Designing a nanobody against the acetolactate synthase small subunit

The target was the acetolactate synthase small subunit from Methanopyri: MLVKGGCELSKRRVLSVLVKDRPGVMQRVSGLFRRRGFNIDSIAEGPSEREGLARMTLTVKGNEQTIEQVVKQLNKLVDVIKVSELDPERTVERQLALVKIRTKDRARAAELARAAGAEVVDVGRETITVEIVGEPQDVESLLELMKDIGNIVEIARTGIVAMERET

The starting binder was this nanobody: EVQLVESGGGLVQPGGSLRLSCTASGMISNIFVMGWYRQAPGNQRELAATILGGTLTKYADSVKGRFTISRDKNTVYLQMNSLKPEDTAVYYCHLLGSSPSSGLELYWGQGTQVTVSS

The predicted pose of the binder on its target:
């Protein structure tokens, strides 16, 4: 990344947030981010390994000061049990996308999609649907390639889940 | 126009290694994916490994941990270690790319035989 005009470049951080699993927690977190103007690229949430607790995976962009404020503000929420800032060099990240592609030649489109490393999960009358799983950057690259295979009708994608590696 | 030339196949004992290579030539604007399919006698052609760009690799479950795909510009390699008789097949190089004359296309090599025999 290039430093331009002496301004500090935007950083990307992934946070693992353990929260109480009760109604309204997601809205309180989202509201905090909206009020403070924090830049969230991705939110994923689901039950955690501990009963009654959920885990949110947040991908946040900003300078170092902004990221510190995100962590501080999250820790002030009563429903937040723990905020962990994941080490960018030791983090496994994954996202899933489903892509419906309209095409006049479904067999050809399926062949191209498989050759690109995607999985064909449905073949409709004038469409195919493919599944892409991988790191966020790889999912994005494959989504761009799918535009060359046919007309994108619909994309459904998850938020990013992440976990630190033991290495 | 666009041609894929494979090399490196041959006969090897179980537990041995081979390194396949495939070089693309012709009018290619962009190479998105290179990879290898294989076809054993009596079977359908199956994907063995792909590489998107130069870094995103995917492998069939049957070869994970034993095969390594890599790419240098227009050449893709498949390092095959700990070979088993079940790996015996014709290995076909494939390329998903674009050319000035035809847009996005899937290209295939002629195939190279790999035989693992005790």
């Amino acid at each position: 990344m290039l430093v331009k005009g002496g301004c500090e470049l935007s950083k990307r951080r992934v946070l693992s947030v353990l929260v109480k699993d009760r109604p309204g927690v997601m809205q309180r977190v989202s509201g905090l981010f909206r009020r403070r103007g924090f830049n969230i690229d991705s939110i994923a949430e689901g039950p955690s390994e501990r009963e009654g607790l959920a885990r949110m995976t947040l991908t946040v962009k900003g300078n170092e000061q902004t990221i510190e404020q995100v962590v501080k503000q999250l820790n002030k929420l009563v429903d937040v049990i723990k905020v962990s800032e994941l080490d960018p060099e030791r983090t496994v990240e994954r996202q899933l996308a489903l892509v419906k592609i309209r095409t006049k030649d479904r067999a050809r489109a399926a062949e191209l999609a498989r050759a690109a490393g995607a999985e064909v999960v449905d073949v409709g009358r004038e469409t195919i649907t493919v599944e892409i799983v991988g790191e966020p950057q790889d999912v994005e690259s494959l989504l761009e390639l799918m535009k060359d295979i046919g007309n994108i009708v619909e994309i459904a994608r998850t938020g990013i889940v992440a976990m630190e590696r033991e290495t | 126009e666009v041609q894929l030339v494979e090399s490196g196949g041959g006969l090897v004992q179980p537990g041995g290694s081979l390194r396949l290579s495939c070089t693309a030539s012709g009018m290619i604007s962009n190479i998105f994916v290179m990879g290898w399919y294989r076809q054993a006698p009596g079977n359908q052609r199956e994907l063995a490994a792909t590489i998107l760009g130069g870094t995103l690799t995917k492998y069939a479950d049957s070869v994970k941990g034993r095969f390594t795909i890599s790419r240098d510009k227009n050449t893709v390699y498949l390092q095959m270690n700990s070979l088993k008789p079940e790996d015996t097949a014709v290995y076909y190089c494939h390329l998903l790319g674009s050319s000035p004359s035809s847009g996005l296309e899937l290209y295939w090599g002629q195939g190279t035989q790999v035989t693992v025999s005790s």

The site was largely helical. One stretch of the target offered Leu112, Ala115 and Ala116, flanked by Arg108, Glu111 and the loop residue Gly117. Another offered the nonpolar Leu142, Leu145 and Ile149 among the acidic Asp138, Glu144 and Asp148. Numbering is sequential along each chain rather than by antibody convention, and every residue named here from 108 upward is the target's. All structures and outcomes come from a structural model, so they are plausible predictions that no experiment has checked.

Each step edited the baseline, the best design up to that point. The first changed Leu52 to Ile in the binding loop CDR2 and Leu96 to Ser in CDR3, and predicted affinity was far lower. These leucines had rested against the target's Leu142 and Ala116, respectively, and now the binder could not be placed reliably. Lost nonpolar packing was a likely cause, though either edit could have been responsible.

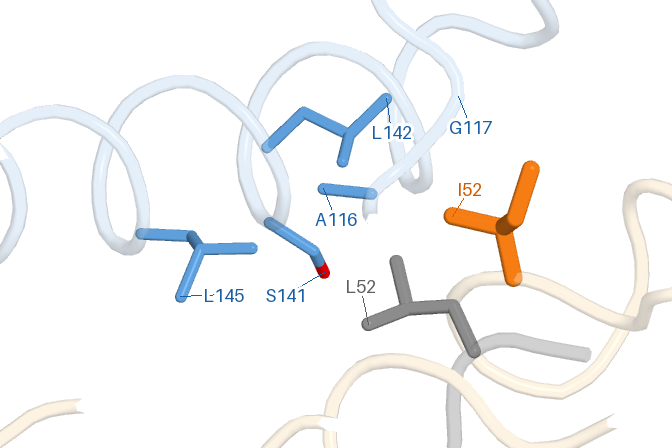
Leu52 to Ile near Leu142 and Leu145, with the old side chain gray, the new one orange and target residues blue. Throughout, dashed lines are the polar contacts of just the one model drawn; some don't hold up in repeat predictions, and the text doesn't count them.

Changing Leu104 to Lys in CDR3 gave a design predicted to bind worse. The leucine had lain against the target's Leu145 and Asp148. Lysine could in principle pair with that aspartate, but no dependable binding arrangement emerged, suggesting that this spot preferred a nonpolar side chain.

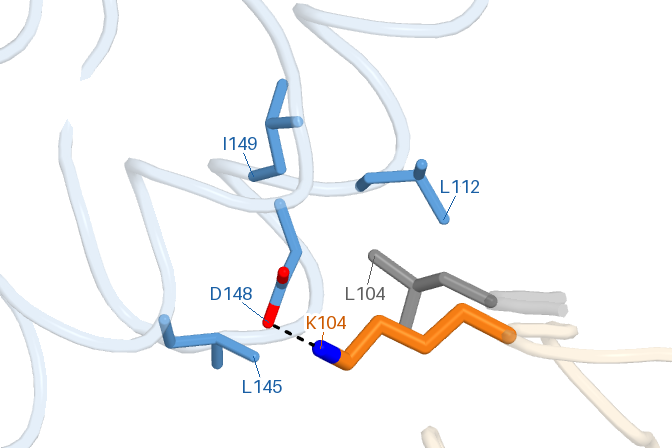
Leu104 to Lys beside the target's Leu145 and Asp148.

Next came Lys58 to Asn in CDR2 with Glu105 to Gln in CDR3, and predicted affinity was about the same. Asn58 gave up the lysine's packing and backbone hydrogen bond at the target's Gly117, while Gln105 replaced a salt bridge to Arg108 with a hydrogen bond. Neither binder charge seemed essential, and the baseline stood.

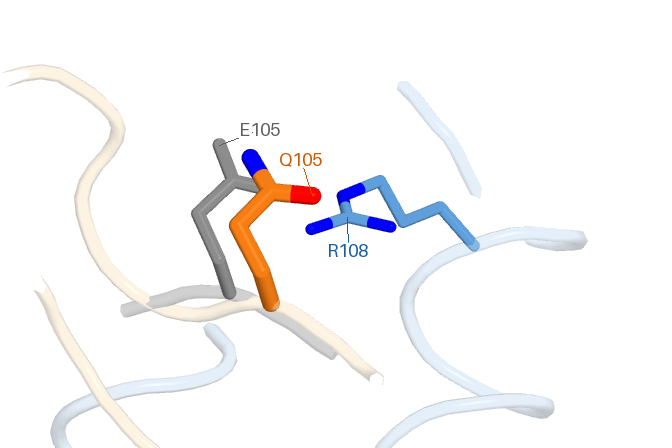
Glu105 to Gln with the target's Arg108.

With Leu96 to Val, the nanobody was predicted to bind better. The shorter side chain moved its contact from the target's Ala116 to Ala115. Hydrogen bonds also appeared from the binder's His94 to the Ala115 backbone, and from the backbone of its Leu104 to Arg108. Trimming the side chain may have let CDR3 settle closer to the helix. Val96 joined the baseline.

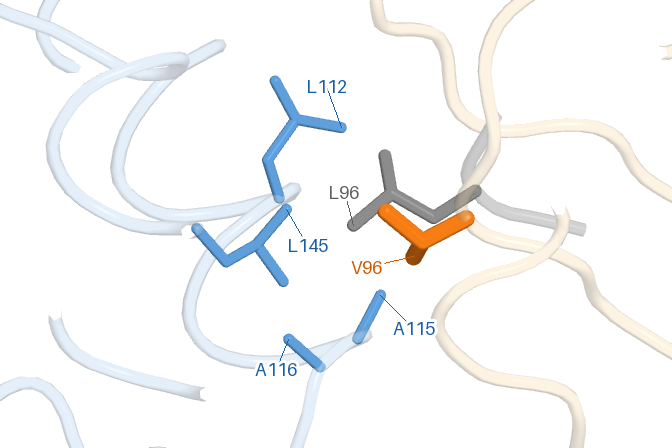
Leu96 to Val beside the target's Ala115 and Ala116.

The next step, Leu52 to Ala, lowered predicted affinity. Leucine had covered the target's Ser141 and Leu142, whereas alanine only grazed Ala116 and Leu142. In this baseline, a methyl group apparently could not reach far enough to replace that packing.

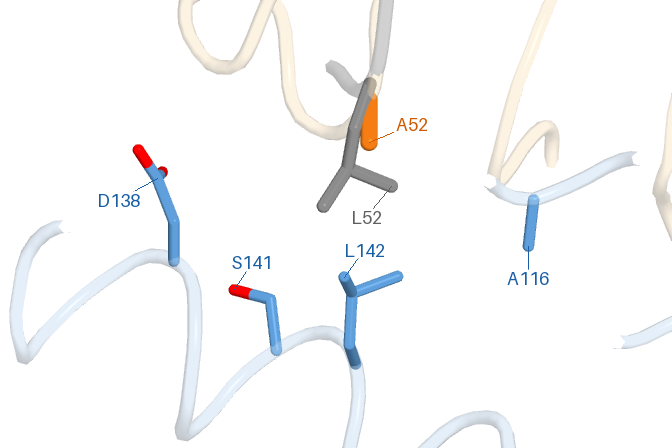
Leu52 to Ala near the target's Ala116, Ser141 and Leu142.

Val96 to Trp and Leu104 to Arg, made together, were predicted to bind worse. Tryptophan spread across the target's Leu112, Ala116, Leu145 and Ile149, and arginine formed a salt bridge with Asp148 and a hydrogen bond to the Glu144 backbone. Meanwhile, the binder's Glu105 lost its salt bridge to Arg108, and Leu106 left Glu111. The bulkier pair may have won its new contacts by displacing the rest of the loop.

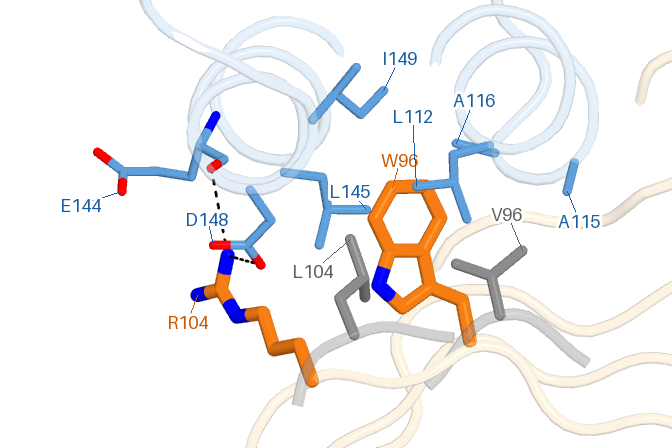
Val96 to Trp and Leu104 to Arg among the target's Leu112, Glu144, Leu145 and Asp148.

After Glu105 to Gly, predicted affinity was lower. The salt bridge to the target's Arg108 gave way to faint contact with Arg108 and Leu112. Since glutamine had been tolerated earlier, the cost may have come from losing a polar side chain altogether, or from glycine loosening the loop.

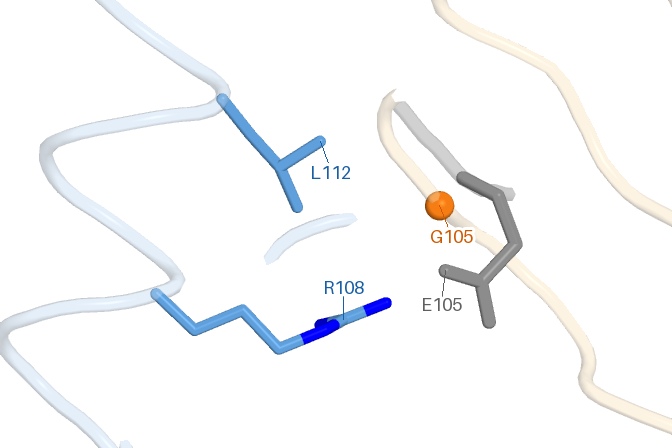
Glu105 to Gly near the target's Arg108 and Leu112.

Pairing Thr50 to Met in CDR2 with Glu105 to Tyr produced a nanobody predicted to bind worse. Threonine had only skimmed the target's Ala115 and Gly117, and methionine sat more firmly on Gly117. However, Tyr105 found no lasting partner in place of Arg108, and the binder's His94 stopped packing against Ala115. The effects of the two edits could not be separated.

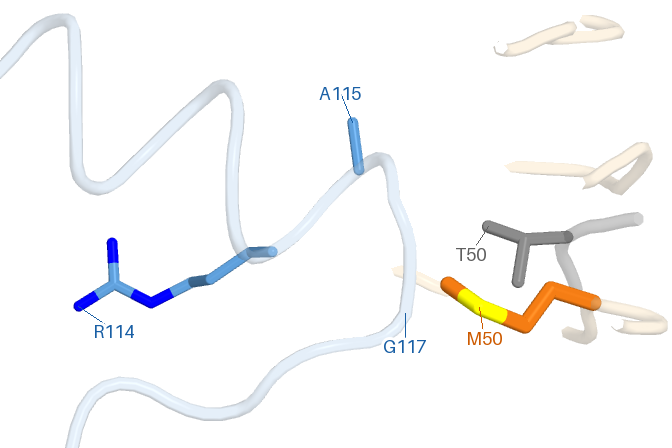
Thr50 to Met near the target's Arg114, Ala115 and Gly117.

In CDR1, Val33 to Ala raised predicted affinity. Alanine kept the contact with the target's Ala116, while the binder's Thr50 now met Ala115 and hydrogen-bonded to its backbone, and Leu52 reached Asp138. The Lys58 hydrogen bond and the Glu105 salt bridge both disappeared, but a closer fit against the target's small alanines seemingly mattered more. Ala33 was carried forward.

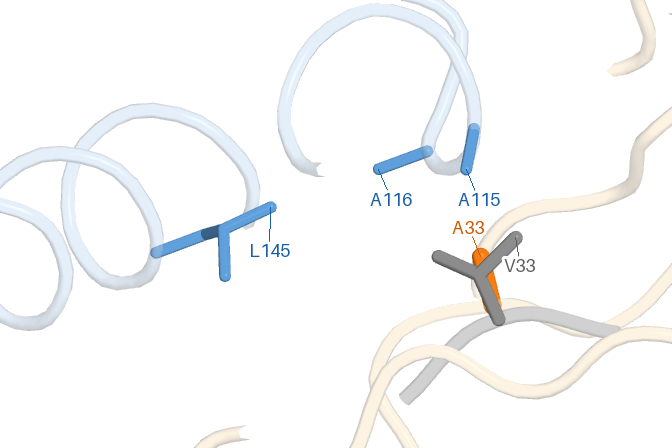
Val33 to Ala beside the target's Ala115, Ala116 and Leu145.

Val96 to Tyr followed, and the design was predicted to bind far worse. Valine had been nestled against the target's Ala115 and Leu145, and with tyrosine the complex became uncertain. The ring was probably too large for the space, in keeping with the earlier step involving tryptophan.

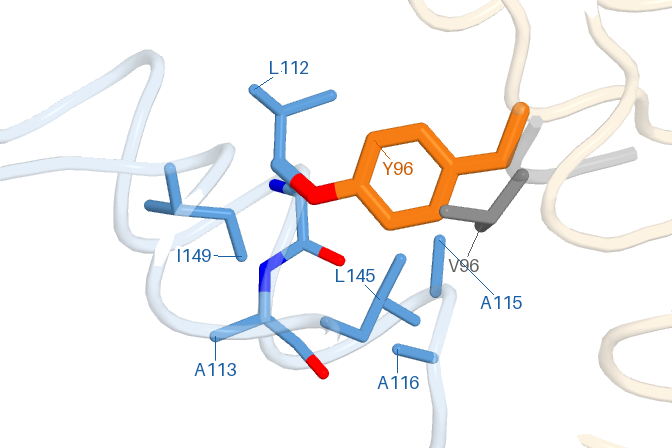
Val96 to Tyr among the target's Leu112, Ala115, Ala116 and Leu145.

For Leu104 to Asp, predicted affinity was much lower. By now the leucine had been touching the target's Leu112, Leu145, Asp148 and Ile149, and its replacement left no trustworthy placement of the binder. Aspartate would bring a charge into a greasy patch beside another acid, plausibly adding repulsion to the lost packing.

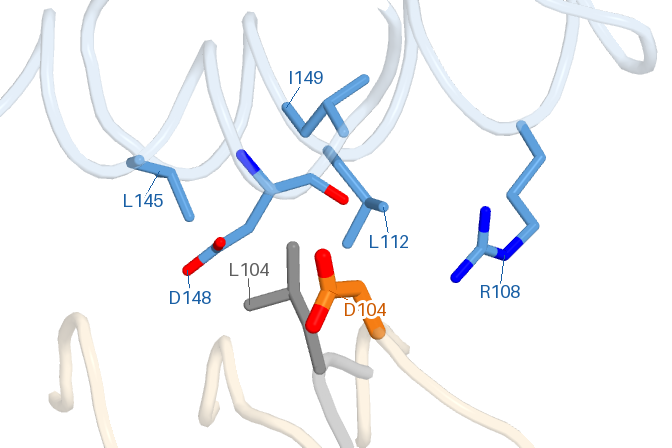
Leu104 to Asp among the target's Leu112, Leu145, Asp148 and Ile149.

The nanobody carrying Phe32 to Tyr in CDR1 was predicted to bind better. The ring stayed against the target's Glu144 and Leu145, and the side chain now also touched and hydrogen-bonded to Asp148. The added hydroxyl likely supplied a polar partner without sacrificing packing. In CDR2, Leu52 exchanged Asp138 for Ser141, and Leu56 picked up Ile132. Tyr32 entered the baseline.

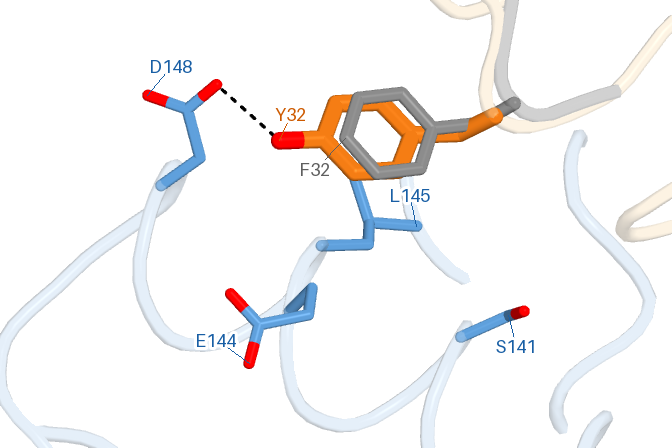
Phe32 to Tyr beside the target's Glu144, Leu145 and Asp148.

His94 to Met in CDR3 left predicted affinity essentially unchanged. Methionine preserved the packing against the target's Ala115 but lost the hydrogen bond to its backbone, so that bond appeared dispensable. The baseline kept histidine.

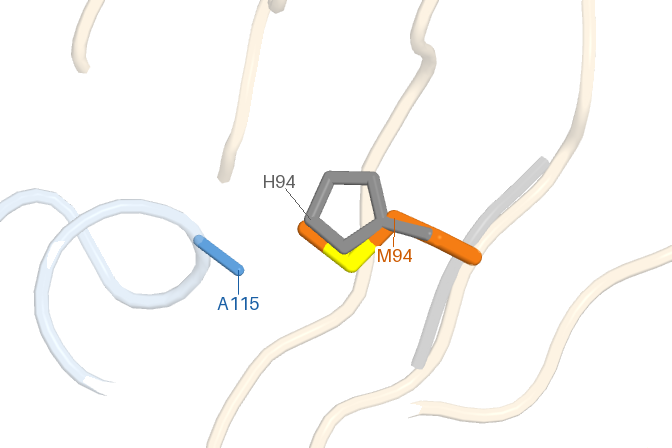
His94 to Met with the target's Ala115.

Changing Leu104 to Phe made predicted affinity far lower. The backbone hydrogen bond to the target's Arg108 survived, as did contacts with Leu145, Asp148 and Ile149. The contact with Leu112 was lost, and the binder's Leu56 came away from Ile132. A flat ring may have fitted less well than a branched chain, though these modest changes did not fully explain so large a drop.

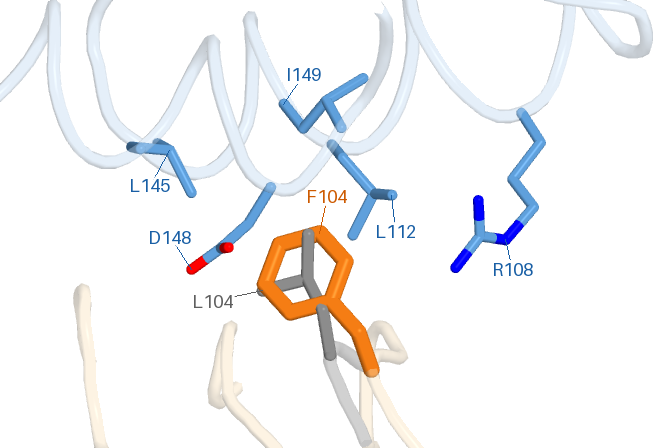
Leu104 to Phe among the target's Arg108, Leu112, Leu145 and Ile149.

A step combining Leu56 to Ile with Val96 to Ala gave a design predicted to bind much worse. Leu56 had leaned on the target's Ile132 and Asp138, and Val96 on Ala115 and Leu145. Afterward, the binder had no well-defined position. Alanine may have been too small, or isoleucine awkwardly branched, but neither was tested alone.

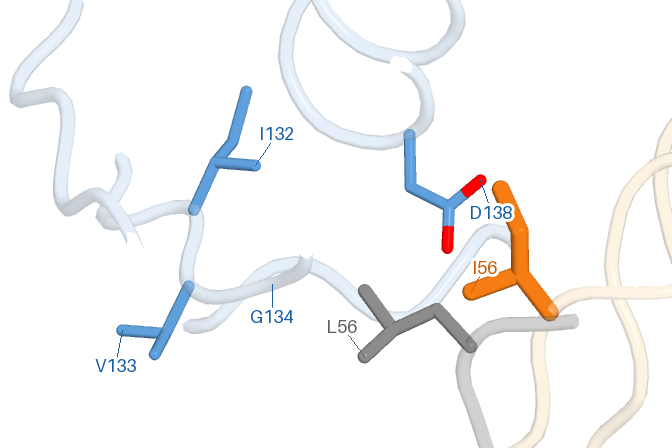
Leu56 to Ile near the target's Ile132 and Asp138.

With Tyr32 to Val, predicted affinity fell sharply. Valine lacked both the ring that had covered the target's Glu144 and Leu145 and the hydroxyl that had reached Asp148, and no convincing complex formed. Unlike its neighbor at 33, this position seemed to need a large side chain.

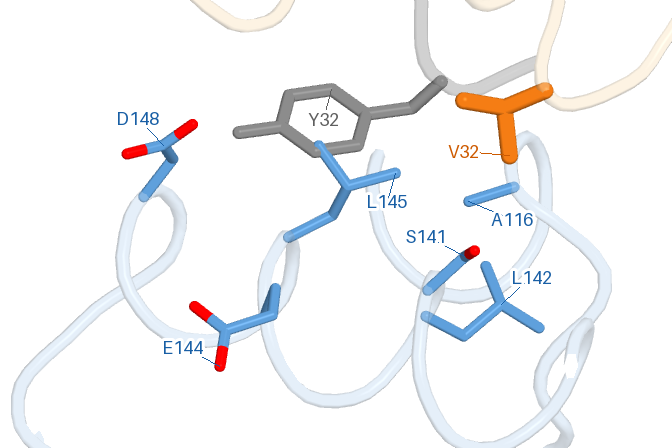
Tyr32 to Val beside the target's Glu144, Leu145 and Asp148.

Asn30 to Arg in CDR1 came together with Leu52 to Ala, and predicted affinity was higher. Asparagine had made no stable contact, while arginine brushed the target's Ser141 and Glu144, perhaps gaining some attraction to that acidic surface. Ala52 kept Leu142 but let go of Ser141, and Leu56 lost Ile132. These contacts did not clearly account for the gain. Alanine at 52 had been unfavorable before Ala33 and Tyr32 arrived, so the difference could have come from that altered setting, from Arg30, or from both. Both edits were kept.

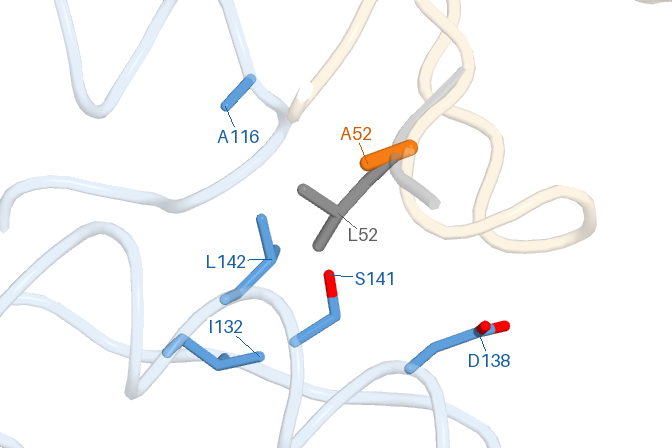
Leu52 to Ala near the target's Asp138, Ser141 and Leu142.

The best design therefore carried Arg30, Tyr32, Ala33, Ala52 and Val96, and it was predicted to bind far better than the starting nanobody, with a confidently modelled interface.

Its sequence was: EVQLVESGGGLVQPGGSLRLSCTASGMISRIYAMGWYRQAPGNQRELAATIAGGTLTKYADSVKGRFTISRDKNTVYLQMNSLKPEDTAVYYCHLVGSSPSSGLELYWGQGTQVTVSS

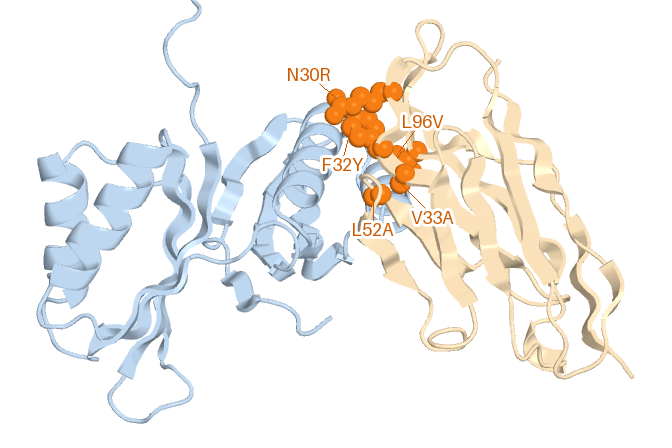
The whole final complex, with the target pale blue, the binder pale orange and side chains that differ from the start as orange spheres.

Taken together, the predictions favored compact nonpolar side chains against the target's Ala115, Ala116 and Leu145, namely alanine at binder position 33 and valine at 96. They favored leucine at 104 for the patch formed by Leu112, Leu145 and Ile149, and tyrosine at 32, whose ring covered Leu145 while its hydroxyl reached Asp148. Arg30 and Ala52 were supported only as a pair.

Around that center, the binder's framework Tyr37, along with Thr50, His94 and Leu106, gathered at the target's Ala115, while Thr55 and the Leu56 backbone hydrogen-bonded to Asp138. The charges at 58 and 105 and the hydrogen bond from 94 looked negotiable. The predictions argued against aromatic bulk at 96, a charge or a ring at 104, a small side chain at 32 and glycine at 105. On this surface, they favored a close fit with the nonpolar packing intact over larger side chains that merely reached more of the target.